# Mutating a nanobody against FliT

The target is the flagellar protein FliT from *Microvirga*.

Target sequence: MTETTFENAVDEMLGRLDPIMLVIQQGGGEAALYSLQQQLIELMGLIERNPGIEAATGDLYAAAEALVIDRAASLQPMARKLRLLVEAHQRFRNQLSAARPLKPGHKGVWLHGNLRFAA

Starting nanobody: QVQLQESGGGLVQAGDSLRLSCTTSGSISSSDVLGWFRQAPGEEREFGASIYGRDQTYYADSVKGRFTISRDNAKNTVYLQMNSLKAEDTAVYYCAAFVKKSRWSPLYDAYWGQGTQVTVSS

Predicted complex (target, then binder):
């Protein structure tokens, strides 16, 4: 994969991810969380394994999951969890700036919480 | 700046259908998210439905299968088709536009309409 082709694919996937993140922030439920998971799995399938990106991806999903679950249960104010989600999203995007393409034929399994992927 | 105006609210019976419209003014792009929220008396505003692009839609569980969000870009209008209405759907319905601050940013500016009342009697 050329550098320009890889950058375009990542940009397109971020373009699909950003509206899902917005919906989760605005009160979206399990369907939006499922879509986030699927987009993160697909994106991680394009990149070379990197512990920083793996950690940031897991933290992002965990923050989104915590917000959606607690909101569905109507148990407490969500402002702190919303701030944590926004911060996790920013850290994820920052880590992605150092991403490298996954080599052809190489596969990896990234595990953090409920996330799993293969390239 | 984006301005939003809802219409189509009213008083209906349980089981009825109603279609809300929201006309947008100002620039709305394919990168922006449009949505419908609702607020019942004494409650916080809650998510109802959203649309991104042509058909990337999400719904609150309480309305899924009964409500359909759609848009007509030529008319700068977003719709909420509400079927099988229930008393618990009684609320002020707000149209919202979430405009991306830039194509590289995950951040959005939110714009809200004034709301339209929907009342569903049993």
């Amino acid at each position: 994969m050329t550098e320009t082709t890889f950058e375009n694919a990542v940009d397109e996937m971020l373009g699909r991810l950003d509206p899902i993140m917005l919906v989760i922030q605005q009160g979206g439920g399990e369907a939006a969380l499922y879509s986030l998971q699927q987009q993160l799995i697909e994106l991680m399938g394009l990149i070379e394994r990197n512990p920083g990106i793996e950690a940031a991806t897991g933290d992002l999903y965990a923050a989104a999951e915590a917000l959606v679950i607690d909101r569905a249960a109507s148990l407490q104010p969500m402002a702190r969890k919303l701030r944590l989600l926004v911060e996790a999203h920013q850290r994820f995007r920052n880590q992605l700036s150092a991403a490298r393409p996954l080599k052809p034929g190489h596969k990896g399994v990234w595990l953090h919480g409920n996330l799993r992927f293969a390239a | 700046q984006v301005q939003l105006q809802e219409s189509g609210g009213g008083l209906v019976q349980a089981g009825d259908s109603l279609r809300l419209s929201c006309t947008t003014s100002g620039s709305i792009s394919s990168s922006d998210v449009l949505g419908w929220f609702r607020q019942a008396p004494g409650e916080e505003r809650e998510f109802g439905a959203s649309i991104y692009g042509r058909d990337q839609t999400y719904y609150a569980d309480s309305v899924k299968g009964r409500f359909t969000i759609s848009r007509d870009n030529a008319k700068n209008t977003v719709y909420l088709q509400m079927n099988s209405l229930k008393a618990e759907d009684t609320a002020v319905y707000y149209c919202a536009a979430f405009v991306k601050k830039s194509r590289w940013s995950p951040l959005y500016d939110a714009y809200w309409g004034q709301g339209t009342q929907v009342t569903v009697s049993s």

The site is mostly helical, with a hydrophobic patch at Pro19, Ile20, Leu22 and Val23 bordered by Asp11, Asp18, Gln26, Ser35 and Arg93. Numbering is sequential along each chain, not an antibody scheme.

All structures and shifts in binding are computed predictions, untested by experiment. Each mutant alters the baseline, the best nanobody so far.

## Phe98→Thr + Trp104→Gln + Tyr108→Thr

In CDR3, Phe98 rests against target Leu22 and Gln26, Trp104 grazes Arg93, and Tyr108 covers Asp18 and Leu22. The mutant comes out far behind in the prediction, with no reliable pose. Losing three aromatics probably removes too much packing surface.

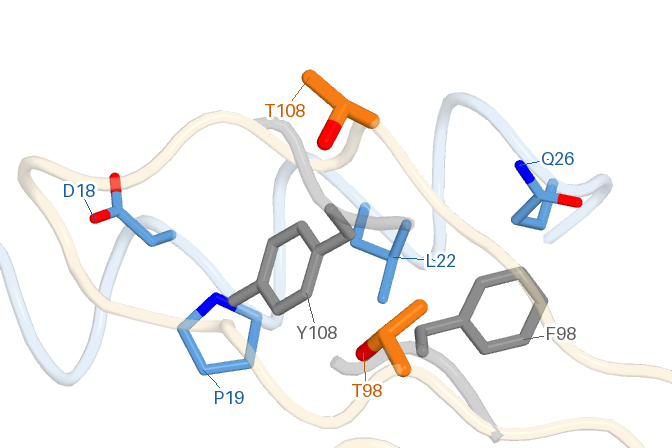
Tyr108→Thr + Phe98→Thr overlaid on the baseline pose near Leu22 and Gln26, with old side chains gray, new ones orange and target residues blue. In every panel, a dashed line is a polar contact in that particular model; a bond that most other predictions lack is treated as absent in the text.

## Tyr52→Leu + Pro106→Gln + Tyr108→Leu

Tyr52 in CDR2 meets target Pro19, while Pro106 meets Arg93 and Tyr108 meets Asp18 and Leu22. The prediction puts this far behind and cannot place it confidently. Removing proline's constraint and a ring may loosen CDR3.

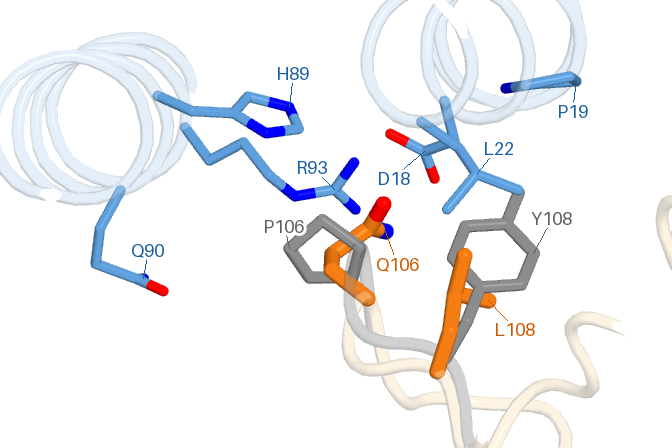
Pro106→Gln + Tyr108→Leu overlaid on the baseline pose near target Leu22 and Arg93.

## Tyr58→Phe + Pro106→Ala

Tyr58 in CDR2 lies across target Val23, Ala31 and Ala32 and hydrogen-bonds to Ser35; Pro106 touches Arg93. This pair falls far behind. The pose shifts: Phe58 meets target Ile20, Val23 and Ser35 without the hydrogen bond, and Ala106 moves to His89 and Gln90. Contacts lost along target Gln26 to Gly28 may outweigh gains elsewhere.

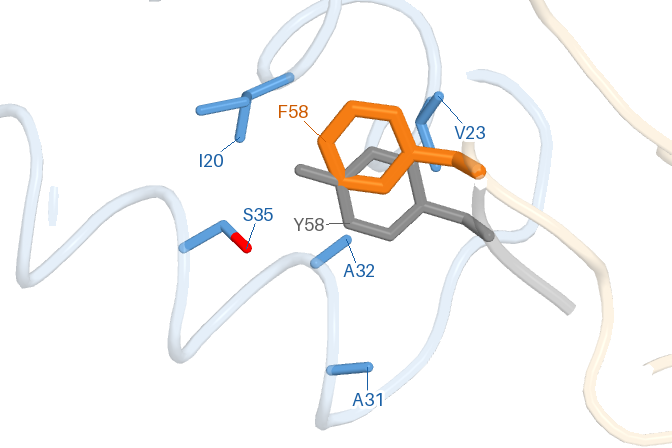
Tyr58→Phe beside target Ile20, Val23 and Ser35.

## Tyr58→Phe + Phe98→Leu + Pro106→Asp

Tyr58 bonds to target Ser35, Phe98 contacts Leu22 and Gln26, and Pro106 leans on Arg93. The result trails far behind, without a dependable pose. Aspartate could pair with arginine, but apparently cannot offset the combined losses.

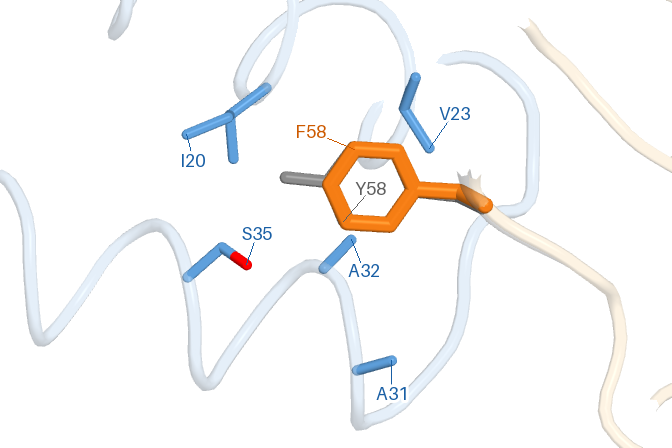
Tyr58→Phe overlaid on the baseline pose near target Val23 and Ser35.

## Ser31→Asn + Trp104→Tyr

Ser31 in CDR1 has no steady partner, and Trp104 only brushes target Arg93. The mutant comes out ahead in the prediction and becomes the baseline. Tyr104 settles against target Asp11, and its backbone hydrogen-bonds to Arg93. Asn31 still lacks a partner, so the visible gain is at 104, though neither mutation is tested alone.

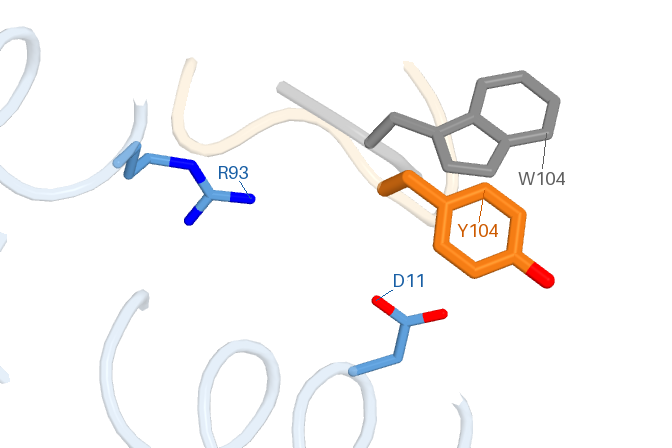
Trp104→Tyr beside target Asp11 and Arg93.

## Lys100→Tyr + Ser105→Tyr + Pro106→Tyr

In CDR3, Lys100 forms a salt bridge with target Asp18, Ser105 skims that aspartate, and Pro106 now touches His89 and Arg93. The mutant lands far behind, its placement uncertain. Lost charge pairing and crowding are both plausible causes.

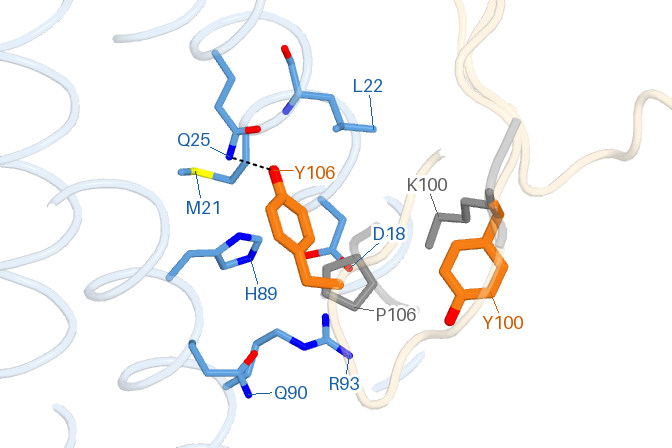
Pro106→Tyr + Lys100→Tyr near target Asp18, His89 and Arg93.

## Tyr52→Met + Tyr108→Val

Tyr52 covers target Pro19, and Tyr108 covers Asp18 and Leu22. Replacing both leaves the design far behind, with no convincing pose. Valine may be too short to span the ring's footprint.

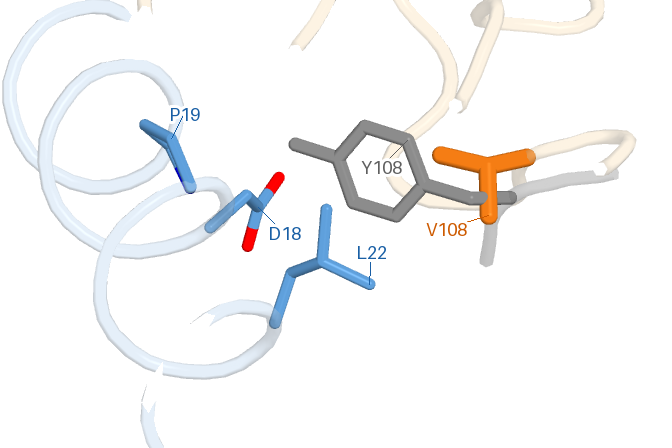
Tyr108→Val overlaid on the baseline pose near target Asp18 and Leu22.

## Phe98→Trp + Ser105→Gly + Tyr108→Phe

Phe98 and Tyr108 share target Leu22, while Ser105 grazes Asp18. This combination comes out behind. Trp98 keeps the same partners, Phe108 adds target Pro19, and binder Arg103 gains a salt bridge to Glu12, although Pro106 leaves His89. The contacts do not readily explain the decline; glycine may make the loop too flexible.

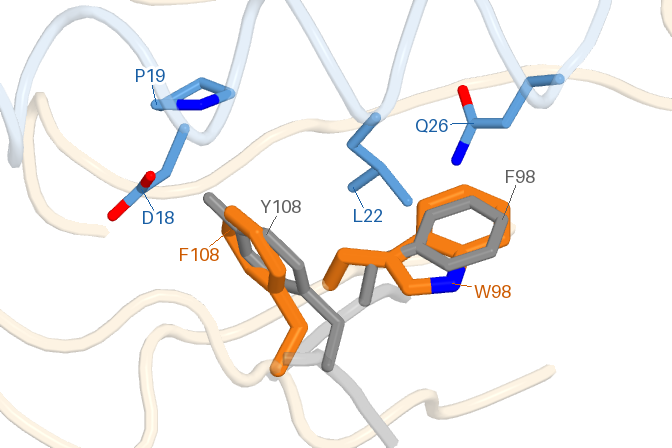
Tyr108→Phe + Phe98→Trp against target Pro19, Leu22 and Gln26.

## Tyr52→Val + Pro106→Met + Tyr108→Lys

Tyr52 sits on target Pro19, Pro106 on His89 and Arg93, and Tyr108 on Asp18 and Leu22. The mutant drops far behind and finds no clear pose. Lysine might suit the aspartate, but probably covers the leucine poorly.

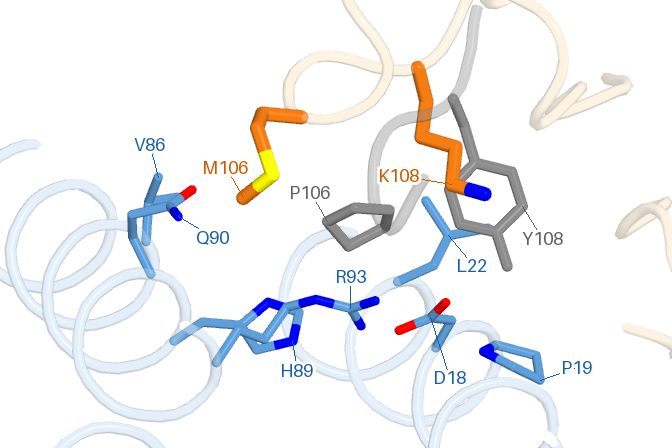
Pro106→Met + Tyr108→Lys overlaid on the baseline pose near target Asp18, Leu22 and Arg93.

## Ser50→Tyr + Lys100→Arg + Tyr104→Arg

Ser50 in CDR2 scarcely reaches target Val23, Lys100 pairs with Asp18, and Tyr104 engages Asp11 and Arg93. The prediction places this far behind. Tyr50 contacts target Val23 and Gln26, and both arginines form salt bridges, but Arg100 approaches the target's positive Arg93. That repulsion, with packing lost at binder Pro106 and Tyr108, may outweigh the gains.

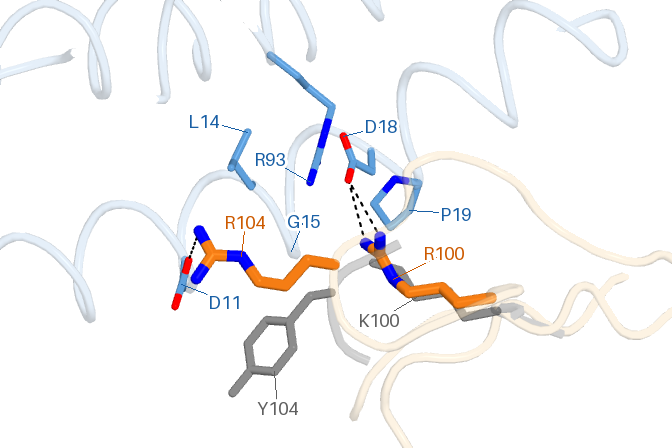
Lys100→Arg + Tyr104→Arg near target Asp11, Asp18 and Arg93.

## Tyr58→Arg + Ser105→His + Pro106→Ser

Tyr58 spans target Val23, Ala31, Ala32 and Ser35; Ser105 skims Asp18, and Pro106 meets His89 and Arg93. The mutant finishes far behind, with no trustworthy pose. A charge probably fits badly on the largely nonpolar surface beneath position 58.

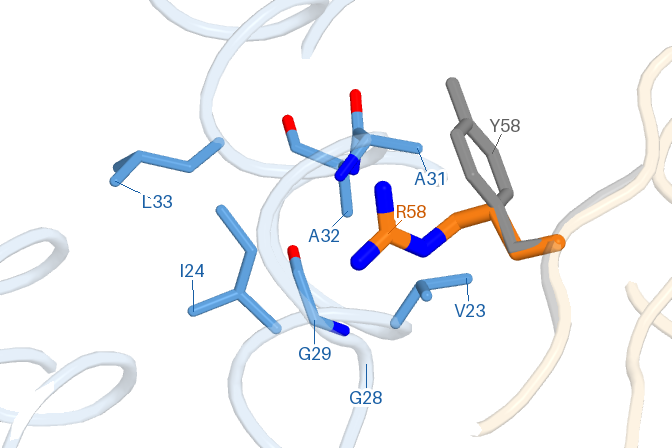
Tyr58→Arg overlaid on the baseline pose near target Val23, Ala31 and Ala32.

## Tyr52→Leu + Gln56→Glu + Tyr58→Phe

Within CDR2, Tyr52 touches target Pro19, Gln56 brushes Pro19 and Ile20, and Tyr58 bonds to Ser35. This set comes out ahead and is carried forward. Leu52 and Phe58 preserve the packing, while Glu56 takes over the hydrogen bond, perhaps compensating for the missing hydroxyl. Both Leu52 and Phe58 appeared in losing mutants that also replaced Pro106, so context seems to matter.

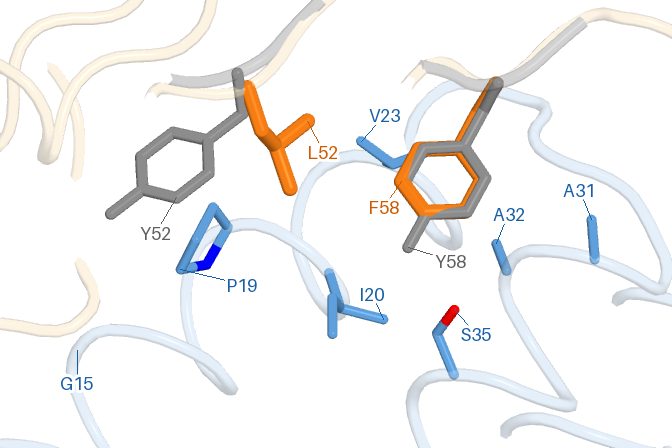
Tyr58→Phe + Tyr52→Leu against target Pro19, Val23 and Ser35.

## Phe98→Tyr + Tyr104→Asn + Tyr108→Thr

Phe98 contacts target Leu22 and Gln26, Tyr104 Asp11 and Arg93, and Tyr108 Asp18 and Leu22. The mutant ends far behind the new baseline. Tyr98 retains its partners, but Asn104 keeps only the backbone bond and Thr108 loses steady contact. The shorter side chains seem unable to reach the helix.

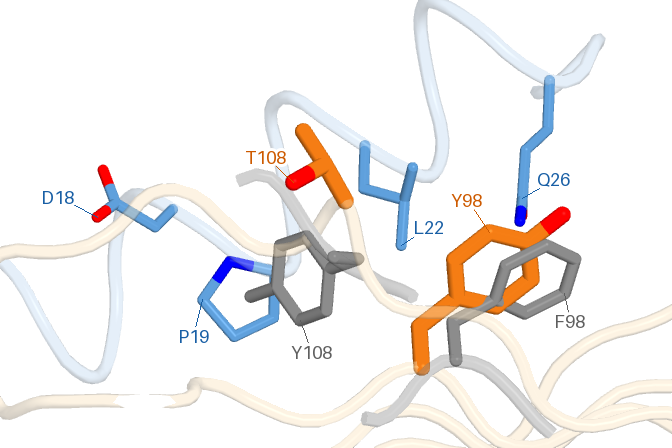
Phe98→Tyr + Tyr108→Thr near target Asp18, Leu22 and Gln26.

## Leu52→Ile + Glu56→Gln + Tyr108→Phe

Leu52 touches target Pro19, Glu56 bonds to Ser35, and Tyr108 covers Asp18 and Leu22. The prediction puts this mutant ahead, making it the baseline. Ile52 adds target Ile20 and Val23, Phe108 adds Pro19, and binder Asn31 hydrogen-bonds to the Gly15 backbone. Gln56 gives up the Ser35 bond, but broader hydrophobic packing may compensate, as may the separation of binder Arg54 from target Arg16.

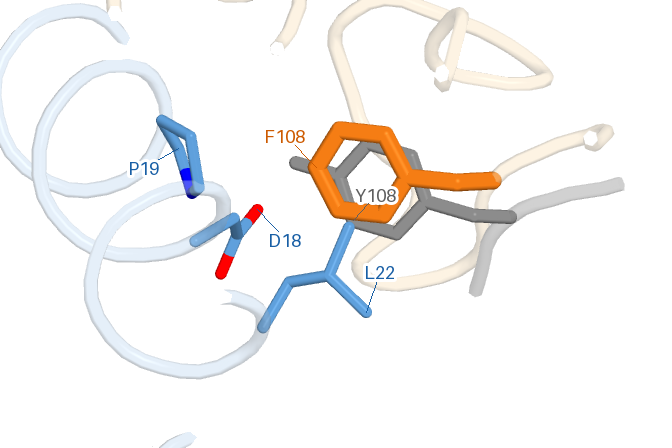
Tyr108→Phe against target Asp18, Pro19 and Leu22.

## Val33→Ser + Lys100→Asn

Val33 in CDR1 nestles against target Pro19 and Leu22, and Lys100 pairs with Asp18. The mutant falls behind. Ser33 only grazes Leu22, Asn100 has no steady partner, and binder Asn31 loses its hydrogen bond. Lost packing and lost charge pairing could both contribute.

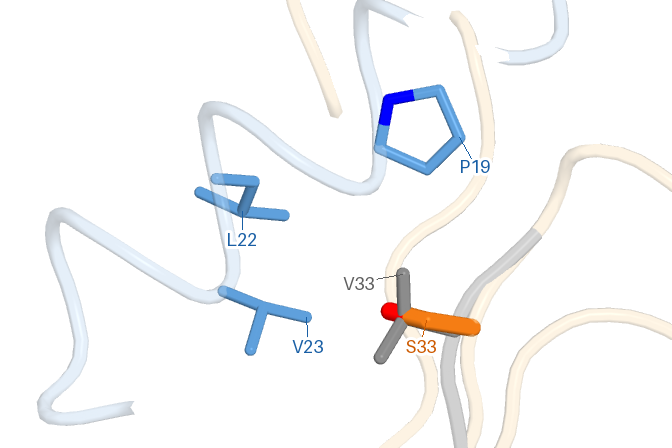
Val33→Ser beside target Pro19, Leu22 and Val23.

## Phe58→Leu + Tyr59→His

Phe58 covers target Val23, Ala31, Ala32 and Ser35, while neighboring Tyr59 skims Gly27 and Gly29. These mutations come out behind. Leu58 keeps the nonpolar partners but misses Ser35, and His59 brushes only Gly29, suggesting that a ring at 58 fills this surface better.

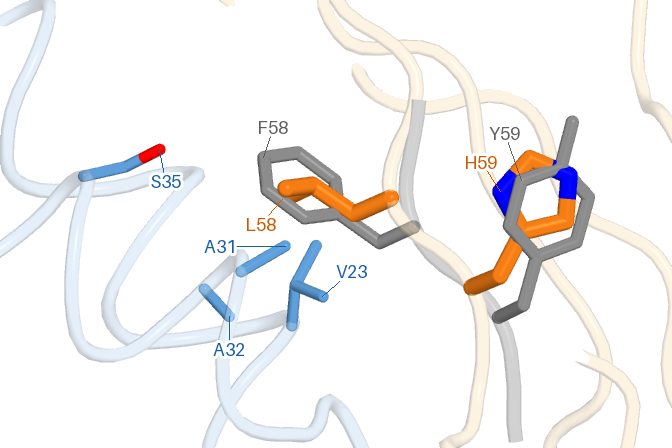
Phe58→Leu + Tyr59→His near target Val23, Ala31, Ala32 and Ser35.

## Ile52→Gly + Phe58→Ile + Pro106→Ala

Ile52 lies on target Pro19, Ile20 and Val23, Phe58 on the adjoining patch, and Pro106 on Arg93. In the prediction this is far behind, with no settled pose. Trimming all three probably strips away both packing and loop rigidity.

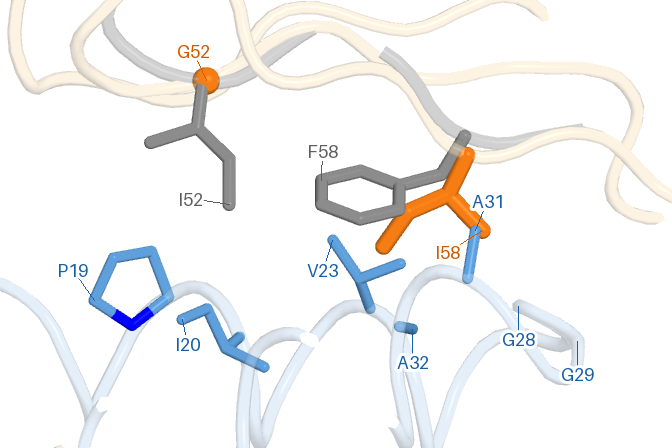
Phe58→Ile + Ile52→Gly overlaid on the baseline pose near target Pro19, Ile20 and Val23.

## Ser31→Asn + Tyr52→Ile + Tyr58→Phe + Trp104→Tyr + Tyr108→Phe

The best design carries these five mutations, with position 56 back to glutamine. It comes out far ahead of the start in the prediction, with a confidently modelled interface.

Final nanobody: QVQLQESGGGLVQAGDSLRLSCTTSGSISSNDVLGWFRQAPGEEREFGASIIGRDQTFYADSVKGRFTISRDNAKNTVYLQMNSLKAEDTAVYYCAAFVKKSRYSPLFDAYWGQGTQVTVSS

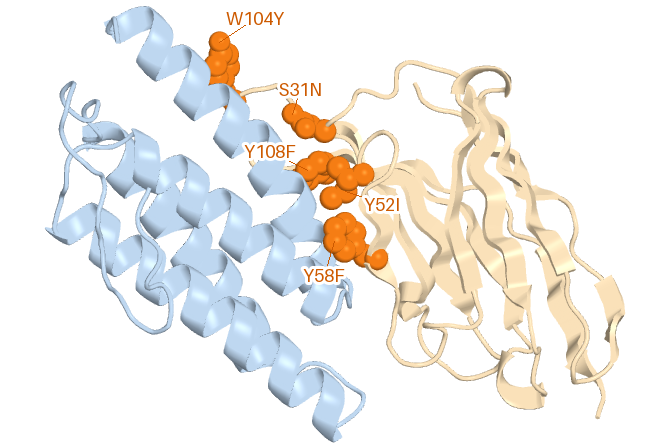
The final complex, with FliT pale blue, the nanobody pale orange and side chains that differ from the start as orange spheres.

## What FliT wants from a binder

The predictions favor hydrophobic cover over target Pro19, Ile20, Leu22 and Val23, supplied by branched Val33 and Ile52 and aromatic Phe58, Phe98 and Phe108. Framework Phe37 and Phe47 extend the packing to target Gln26. At the edges, they favor Lys100 opposite target Asp18, Tyr104 against Asp11, Pro106 against Arg93 and Asn31 bonded to Gly15.

Because the mutations come in groups, these preferences remain inferences. Still, every mutant that replaces Pro106, Lys100 or Phe98, or removes the ring at 58 or 108, comes out behind. The predictions argue against those changes, and against adding salt bridges at the cost of packing or of bringing like charges together.